The target was a DUF6731 family protein from Bacteroides, possibly just one domain of it.

Target sequence: MVNKKVTCYSVNIPESMDFVQLLLDNEESSLKPFVLDQYRTIELKYTQIQKNGSIVGLFVTTSRKNIPPAHKPGNGDDYTALPLDDGQGLAYPNVFLYDPQFKVLYLETNRMGVSPSKICAYFEARAIRDSIPTFWIEISPLLKKRRMKELKTW

Starting minibinder: MTKEELIRALAEFQLRLAENEDFKEIYGEDSEYAKKLEDFLKTMEEDPSNIVEHFREYFGDVFPDEFFKN

Predicted complex (target, then binder):
């Protein structure tokens, strides 16, 4: 089990575009895994729109890099390879919540999973596949406190 | 991932969100969502073995009904 904390980020995309639509898009081209490098892929999975309008879901990173062997303690040098098929790897999820009212992303941290820059890369790659050359995305830490609680609903 | 595993991951996320300072500032500690998270955290501290059932109890009205169907 990985100790996970939640970090909060601002999400900025062109004003004419809607990040909720990007998160909920179920077109085949948009669901296609993003190949990060020869060892890793990123998928956006299990998105659910909550009744309050927020979006929860997972980014899943599958990695074939540095897969550790299996070992039972006390068995000397008995180390065996994990039985993975071609194309399989170890999956590392990041749970997130996106609040469209404040354009804020709450992201579980997992050093084996996605970072804000990898999420940006994921959506930039989707925009290229979908021939949307005007797309850009910035995901950055909150720099100053902002209060919007008068407009919040549960 | 099974539906149970997904619900567990979301529930654990909600517990960590309850302690996030930016969330508390954006939603306010007196908001309905923040109060629900605090109650969920207390319930999990008293009864940690039933996370899926507690998630359904506290968040069943937040998620679409289809989410809890297998």
């Amino acid at each position: 089990m990985v100790n996970k904390k939640v970090t909060c980020y601002s999400v900025n995309i062109p004003e004419s575009m809607d990040f909720v639509q990007l998160l909920l898009d179920n077109e085949e081209s948009s669901l296609k895994p993003f190949v990060l490098d020869q060892y890793r892929t990123i998928e956006l999975k299990y998105t659910q729109i909550q009744k309050n309008g927020s979006i929860v879901g997972l980014f899943v990173t599958t990695s074939r890099k540095n897969i550790p062997p299996a070992h039972k303690p006390g068995n000397g040098d008995d180390y065996t390879a994990l039985p993975l098929d071609d194309g399989q790897g170890l999956a590392y999820p990041n749970v997130f919540l996106y609040d469209p009212q404040f354009k804020v992303l709450y992201l579980e941290t997992n050093r084996m999973g996605v970072s804000p820059s990898k999420i940006c890369a994921y959506f930039e790659a989707r925009a290229i596949r979908d021939s949307i050359p005007t797309f850009w995305i910035e995901i950055s830490p909150l720099l100053k406190k902002r209060r919007m609680k008068e407009l919040k609903t549960w | 991932m099974t539906k149970e595993e997904l619900i567990r991951a979301l529930a654990e996320f909600q517990l960590r969100l309850a302690e996030n300072e930016d969330f508390k500032e954006i939603y306010g500690e007196d908001s309905e969502y923040a109060k629900k998270l605090e109650d969920f955290l207390k319930t999990m501290e008293e009864d940690p073995s039933n996370i899926v059932e507690h998630f359904r109890e506290y968040f069943g009205d937040v998620f679409p009904d289809e989410f809890f169907k297998n």

All structures and binding outcomes here came from computational prediction, and none was measured in an experiment.

## Step 1: Position 13

Consider Phe13→Val, which was predicted to bind far worse than the starting design, our first baseline. In the binder's first helix, Phe13 had rested against the target's Val6, Val95, Phe96, Leu97, Tyr106 and Glu108, a largely hydrophobic patch of strand residues. With valine, the binder could not be placed reliably. Valine is nonpolar too, but it is much shorter and less comfortable in a helix, so it probably could not fill the space left by the ring. The swap was dropped.

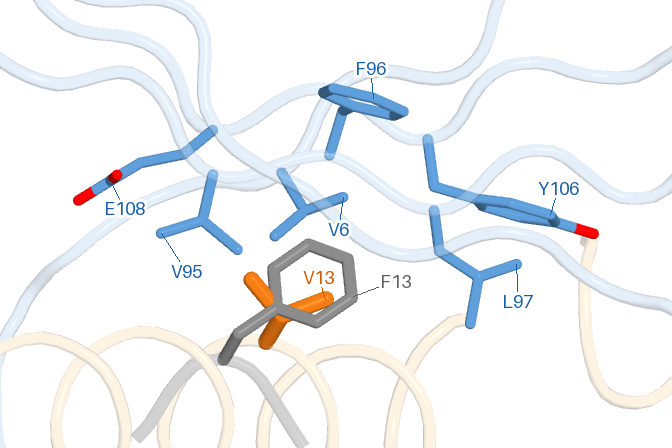
Phe13→Val near target Val6, Leu97 and Tyr106, with the old side chain gray, the new one orange and target residues blue. Only one of the repeated predictions is pictured each time, with dashes for its possible hydrogen bonds; the discussion ignores those that don't recur across predictions.

## Step 2: Positions 13 and 22

Against the target, the Phe13→Trp/Asp22→Asn variant performed far worse than the baseline in prediction, and it was discarded. Asp22, in the binder's second helix, had touched target Cys8 and Leu142, but the variant had no trustworthy binding mode to compare. Asparagine keeps aspartate's size and loses its charge, whereas tryptophan adds considerable bulk. Crowding at position 13 seemed the likelier problem, though the pair could not prove it.

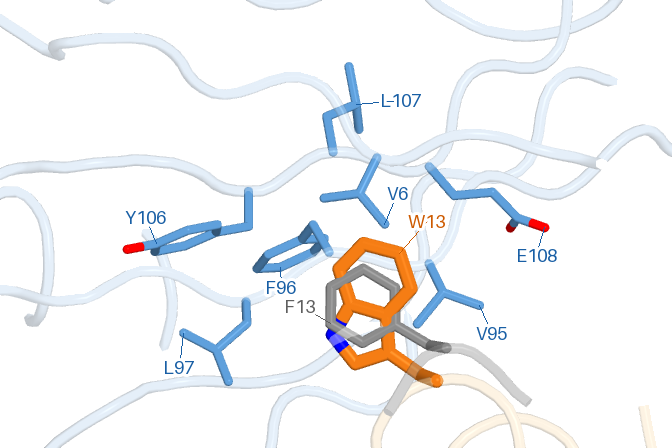
Phe13→Trp among target Val6, Phe96, Leu97 and Tyr106.

## Step 3: Positions 13 and 17

The modelled interface after Phe13→Tyr/Leu17→Ala was plausibly far less stable, so the baseline stayed. Binder Leu17, one helical turn from Phe13, had shared target Tyr106 with it. The variant's position on the target was uncertain. Tyrosine might have pushed a hydroxyl into a greasy site, alanine might have left a gap beside Tyr106, or both.

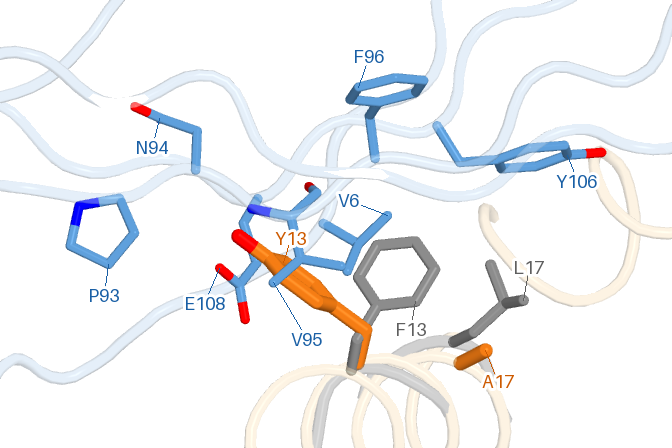
Phe13→Tyr/Leu17→Ala laid onto the earlier design's pose, with target Val6, Phe96, Tyr106 and Glu108.

## Step 4: Positions 17 and 65

Next came Leu17→Val/Asp65→Glu, which was expected to weaken binding greatly and was not kept. No dependable complex emerged. Asp65, in the binder's last helix, had made no consistent contact with the target, and glutamate preserved its charge. Suspicion therefore fell on position 17, where a shorter, β-branched valine may not have reached target Tyr106 as leucine did.

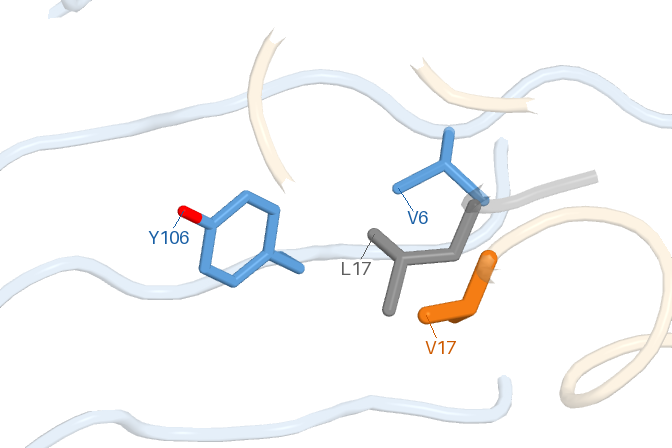
Leu17→Val beside target Val6 and Tyr106.

## Step 5: Position 62

The Val62→Asp variant outperformed the baseline in predicted binding and replaced it. This residue, in the binder's fourth helix, lay against target Gln50 both before and after the swap, so the contacts did not explain the gain. A carboxylate may simply have suited the polar surroundings of target Gln50 and Lys51 better than valine's methyl groups did.

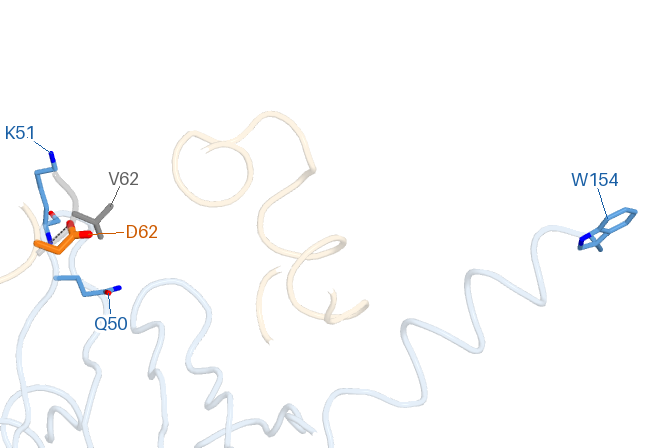
Val62→Asp with target Gln50, Lys51 and Trp154.

## Step 6: Position 17

With Leu17→Tyr, the computed interface looked much less stable, and the swap was rejected. Leucine's contact with target Tyr106 gave way to a complex too uncertain to interpret. Because this swap came alone, it showed that position 17 was sensitive in its own right. A large, rigid ring with a polar tip probably fitted poorly where the compact leucine had sat.

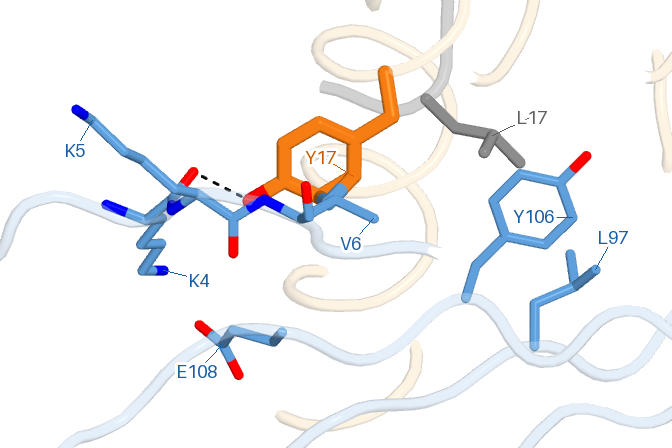
Leu17→Tyr near target Val6, Leu97, Tyr106 and Glu108.

## Step 7: Positions 6 and 13

Take Leu6→Met/Phe13→Lys, which was predicted to worsen binding severely and was set aside. Leu6, early in the binder's first helix, had leaned on target Tyr46 and Leu58, and the variant could not be positioned convincingly. Methionine is a mild substitute for leucine, while lysine brought a charge to the hydrophobic patch that Phe13 had covered. Even with target Glu108 nearby, lysine was the more probable cause.

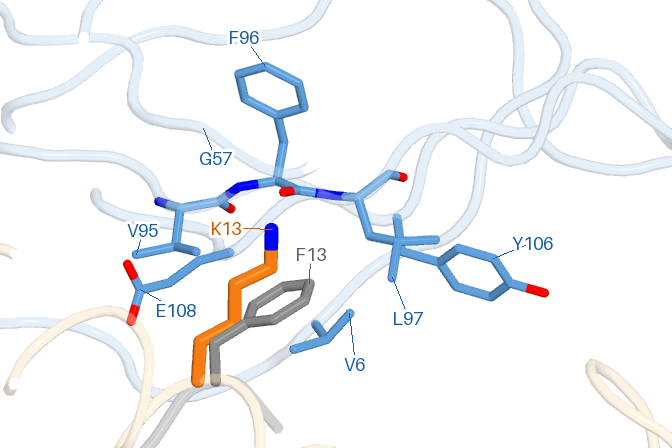
Phe13→Lys laid onto the earlier design's pose, with target Val95, Phe96, Leu97 and Glu108.

## Step 8: Positions 14 and 16

Against the target, Gln14→Tyr/Arg16→Ala did better than the baseline in prediction, and both swaps were carried forward. In the binder's first helix, Gln14 had only grazed target Gln50 and Val56. Tyr14 hydrogen-bonded to Gln50 and settled against Val56, a natural use of a polar hydroxyl on a nonpolar ring.

Binder Arg16 had touched target Lys4 and hydrogen-bonded to its backbone. Ala16 lost the bond but kept the contact, and binder Glu12 gained a salt bridge with Lys4, perhaps because a competing positive charge had gone. Meanwhile, binder Tyr33 lost contact with target Leu97, and binder Asp62 with target Gln50. Either swap could have driven the net gain.

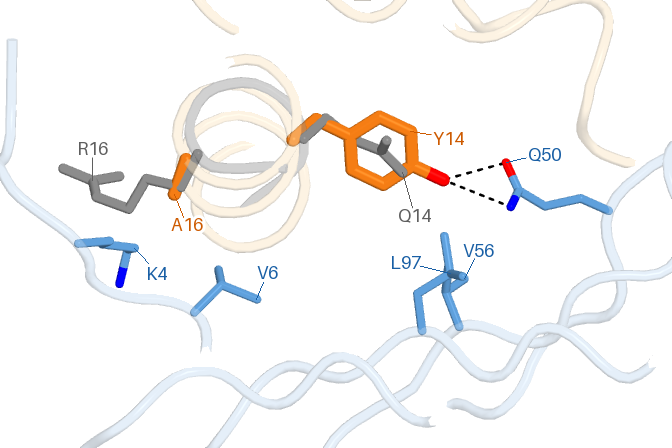
Gln14→Tyr/Arg16→Ala with target Lys4, Gln50 and Val56.

## Step 9: Positions 17 and 63

The predicted interface after Leu17→Glu/Phe63→Leu was far less stable, and neither swap survived. Phe63, in a binder loop, had spread across target Gln48, Gln50 and Val56, while Leu17 had met target Tyr106. No credible arrangement was found for the variant. Glutamate put a charge at a nonpolar contact and could have been enough alone, so the cost of losing the ring at 63 remained unknown.

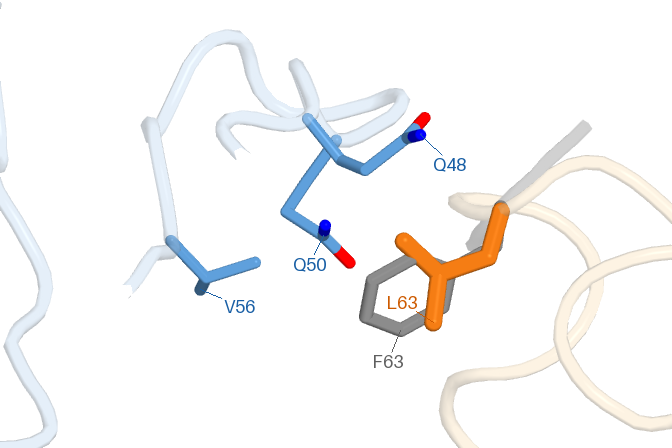
Phe63→Leu beside target Gln48, Gln50 and Val56.

## Step 10: Positions 22 and 25

Consider Asp22→Glu/Glu25→Asp, which left predicted binding about where it was. Both positions lay in the binder's second helix. Glu22 touched target Cys8 and Leu142 just as aspartate had, and neither residue at 25 held a lasting contact in this comparison. With charges and contacts preserved, side-chain length seemed to matter little. The baseline stayed.

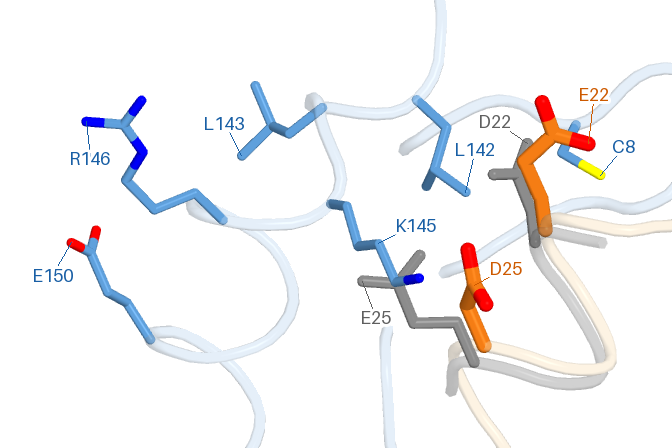
Asp22→Glu/Glu25→Asp near target Cys8, Leu142, Lys145 and Arg146.

## Step 11: Positions 6 and 33

The Leu6→Gln/Tyr33→Phe variant was predicted to bind better and became the baseline. Binder Gln6 kept leucine's contact with target Tyr46 but lost the one with Leu58. In the binder's third helix, Tyr33 had been hydrogen-bonding to target Gln50, whereas Phe33 nestled against target Leu97.

Removing the hydroxyl may have let the ring favor a hydrophobic neighbor while binder Tyr14 still served Gln50. That was only an inference, since the swaps were not tried separately.

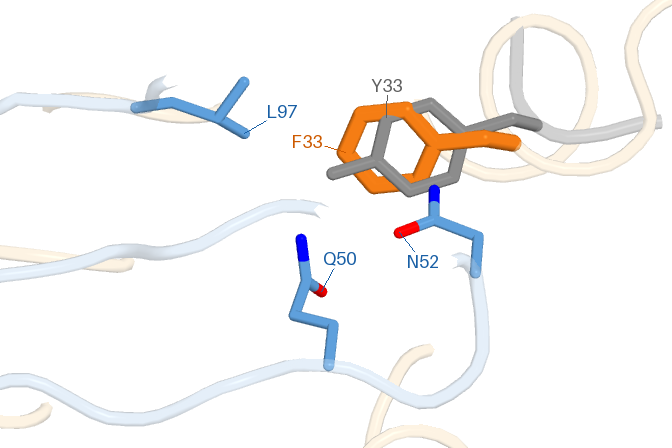
Tyr33→Phe with target Gln50, Asn52 and Leu97.

## Step 12: Position 17 again

On this newer baseline, Leu17→Tyr again gave a much less stable predicted interface and was dropped. This time the contacts were readable. Tyr17 touched target Tyr106, as leucine had, and also hydrogen-bonded to it. Binder Phe13 picked up target Leu107, and binder Tyr27 picked up target Phe102.

However, binder Tyr14, Phe23 and Phe33 lost their contacts with target Val56, Tyr106 and Leu97, respectively. The larger ring apparently disturbed the surrounding hydrophobic fit more than a new hydrogen bond could repay.

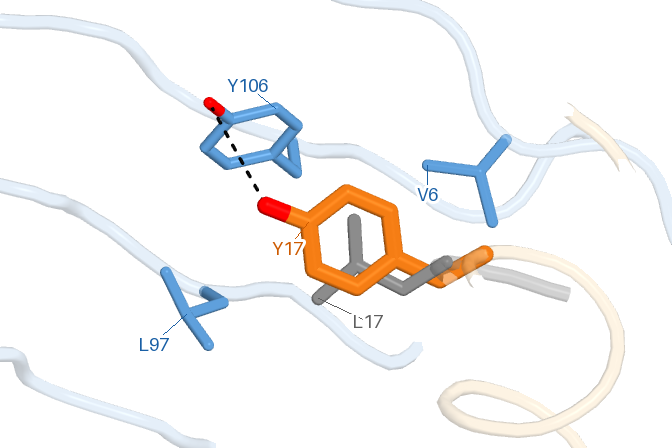
Leu17→Tyr with target Val6, Leu97 and Tyr106.

## Step 13: Position 27

Then came Tyr27→His, which was expected to leave binding essentially alone. Tyr27, in the binder's second helix, had rested against target Asp99. Histidine hydrogen-bonded to Asp99 and touched target Phe102. Both side chains offer a ring and a hydrogen-bond donor, which may explain why either suited this spot. Tyrosine was retained.

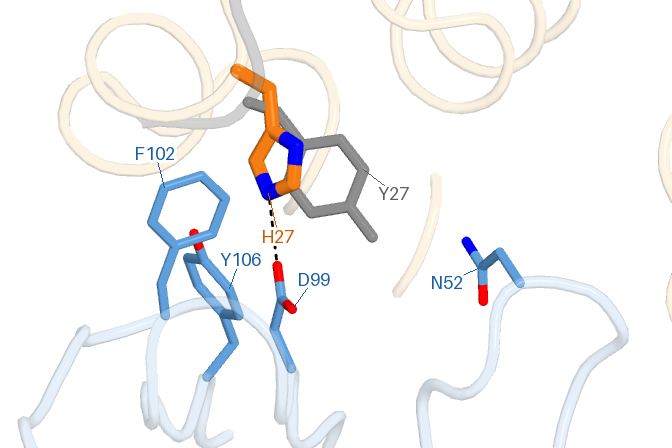
Tyr27→His near target Asp99, Phe102 and Tyr106.

## Step 14: Positions 6 and 20

Against the target, Gln6→Leu/Asn20→Ser fared worse than the baseline in prediction and was not kept. Binder Leu6 regained target Leu58 alongside Tyr46, and binder Ile26 gained target Tyr106. But Asn20, in the loop after the binder's first helix, had hydrogen-bonded to the backbone of target Val6, and Ser20 made no persistent contact.

Serine was probably too short to reach that backbone. Still, the reversal at position 6 could also have contributed, since glutamine had arrived as part of an improvement.

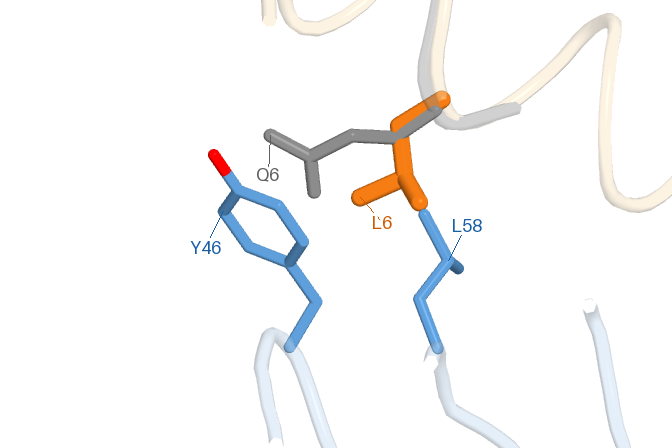
Gln6→Leu beside target Tyr46 and Leu58.

## Step 15: Position 25

The modelled interface after Glu25→Leu was plausibly as stable as before, so the baseline stood. In this baseline, binder Glu25 had formed a salt bridge with target Arg147, while leucine found no regular partner. Exposed salt bridges compete with water and often contribute little, and this one had not been a constant feature of earlier models.

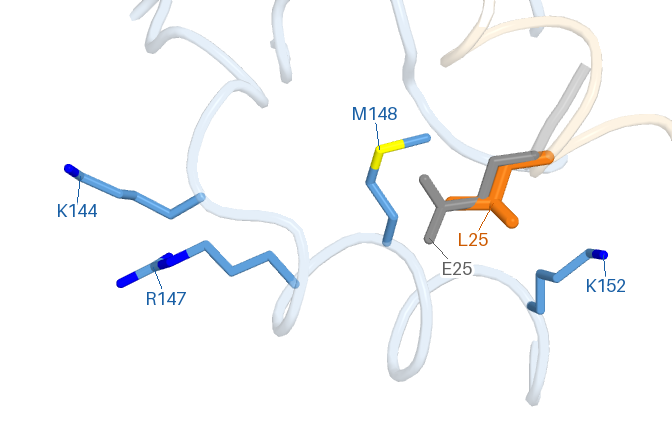
Glu25→Leu near target Lys144, Arg147 and Met148.

## Step 16: Position 22

Consider Asp22→Val, which made little difference to predicted binding and was not adopted. Valine kept the contacts with target Cys8 and Leu142. Binder Phe13 also reached target Leu107, and binder Glu25 reached target Lys144 and Met148, without clear benefit. Position 22 evidently did not need its charge, which made Phe13→Trp the stronger suspect in step 2.

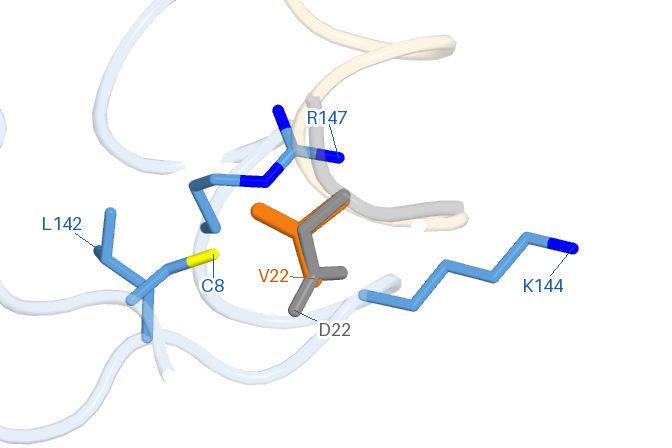
Asp22→Val with target Cys8 and Leu142.

## Step 17: Position 1

The Met1→Ala variant performed on par with the baseline in prediction, and methionine stayed. At the binder's N-terminus, Met1 had lain against target Leu58, whereas alanine only brushed target Tyr46. Chain ends tend to be mobile, so this hydrophobic contact may have been worth little.

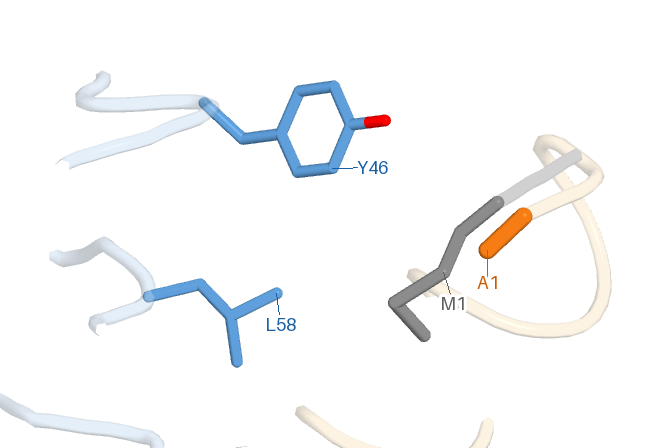
Met1→Ala near target Tyr46 and Leu58.

## What this target wants

The best design overall was the one from step 11, carrying Leu6→Gln/Gln14→Tyr/Arg16→Ala/Tyr33→Phe/Val62→Asp. It was predicted to bind far better than the start, with a confidently modelled interface.

Final minibinder: MTKEEQIRALAEFYLALAENEDFKEIYGEDSEFAKKLEDFLKTMEEDPSNIVEHFREYFGDDFPDEFFKN

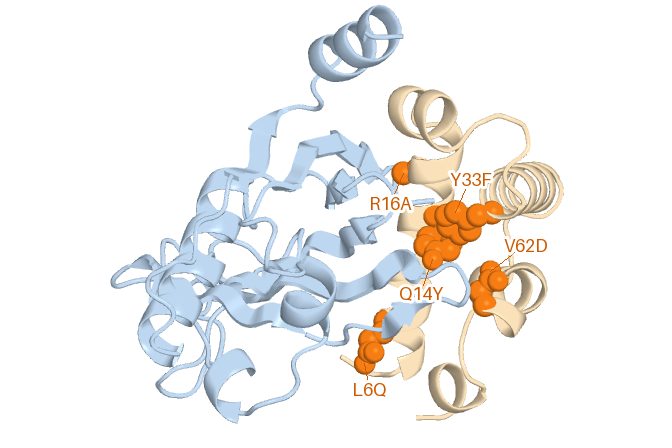
The whole final complex, with the target pale blue, the binder pale orange and side chains that differ from the start shown as orange spheres.

Above all, the predictions favored binder Phe13 and Leu17 on the hydrophobic surface around target Leu97 and Tyr106. Every variant that changed either did far worse, although only Phe13→Val and Leu17→Tyr were tried alone. The pattern argued against making these side chains smaller, bulkier or charged.

Around that core, the predictions favored binder Tyr14 reaching target Gln50 and Val56, Phe33 against target Leu97, and a small Ala16 beside the salt bridge from binder Glu12 to target Lys4. These gains, like that with binder Gln6, came in pairs. Only Asp62 helped demonstrably on its own, and in the final model its backbone hydrogen-bonded to that of target Lys51. Binder Asn20, with its bond to the target backbone, and the ring of binder Phe63 looked worth preserving, on weaker evidence.

Binder positions 1, 22, 25 and 27 tolerated the alternatives tried in steps that left the core intact. Extra contacts there brought no clear predicted gain, and a new hydrogen bond within the core did not make up for a disturbed hydrophobic fit.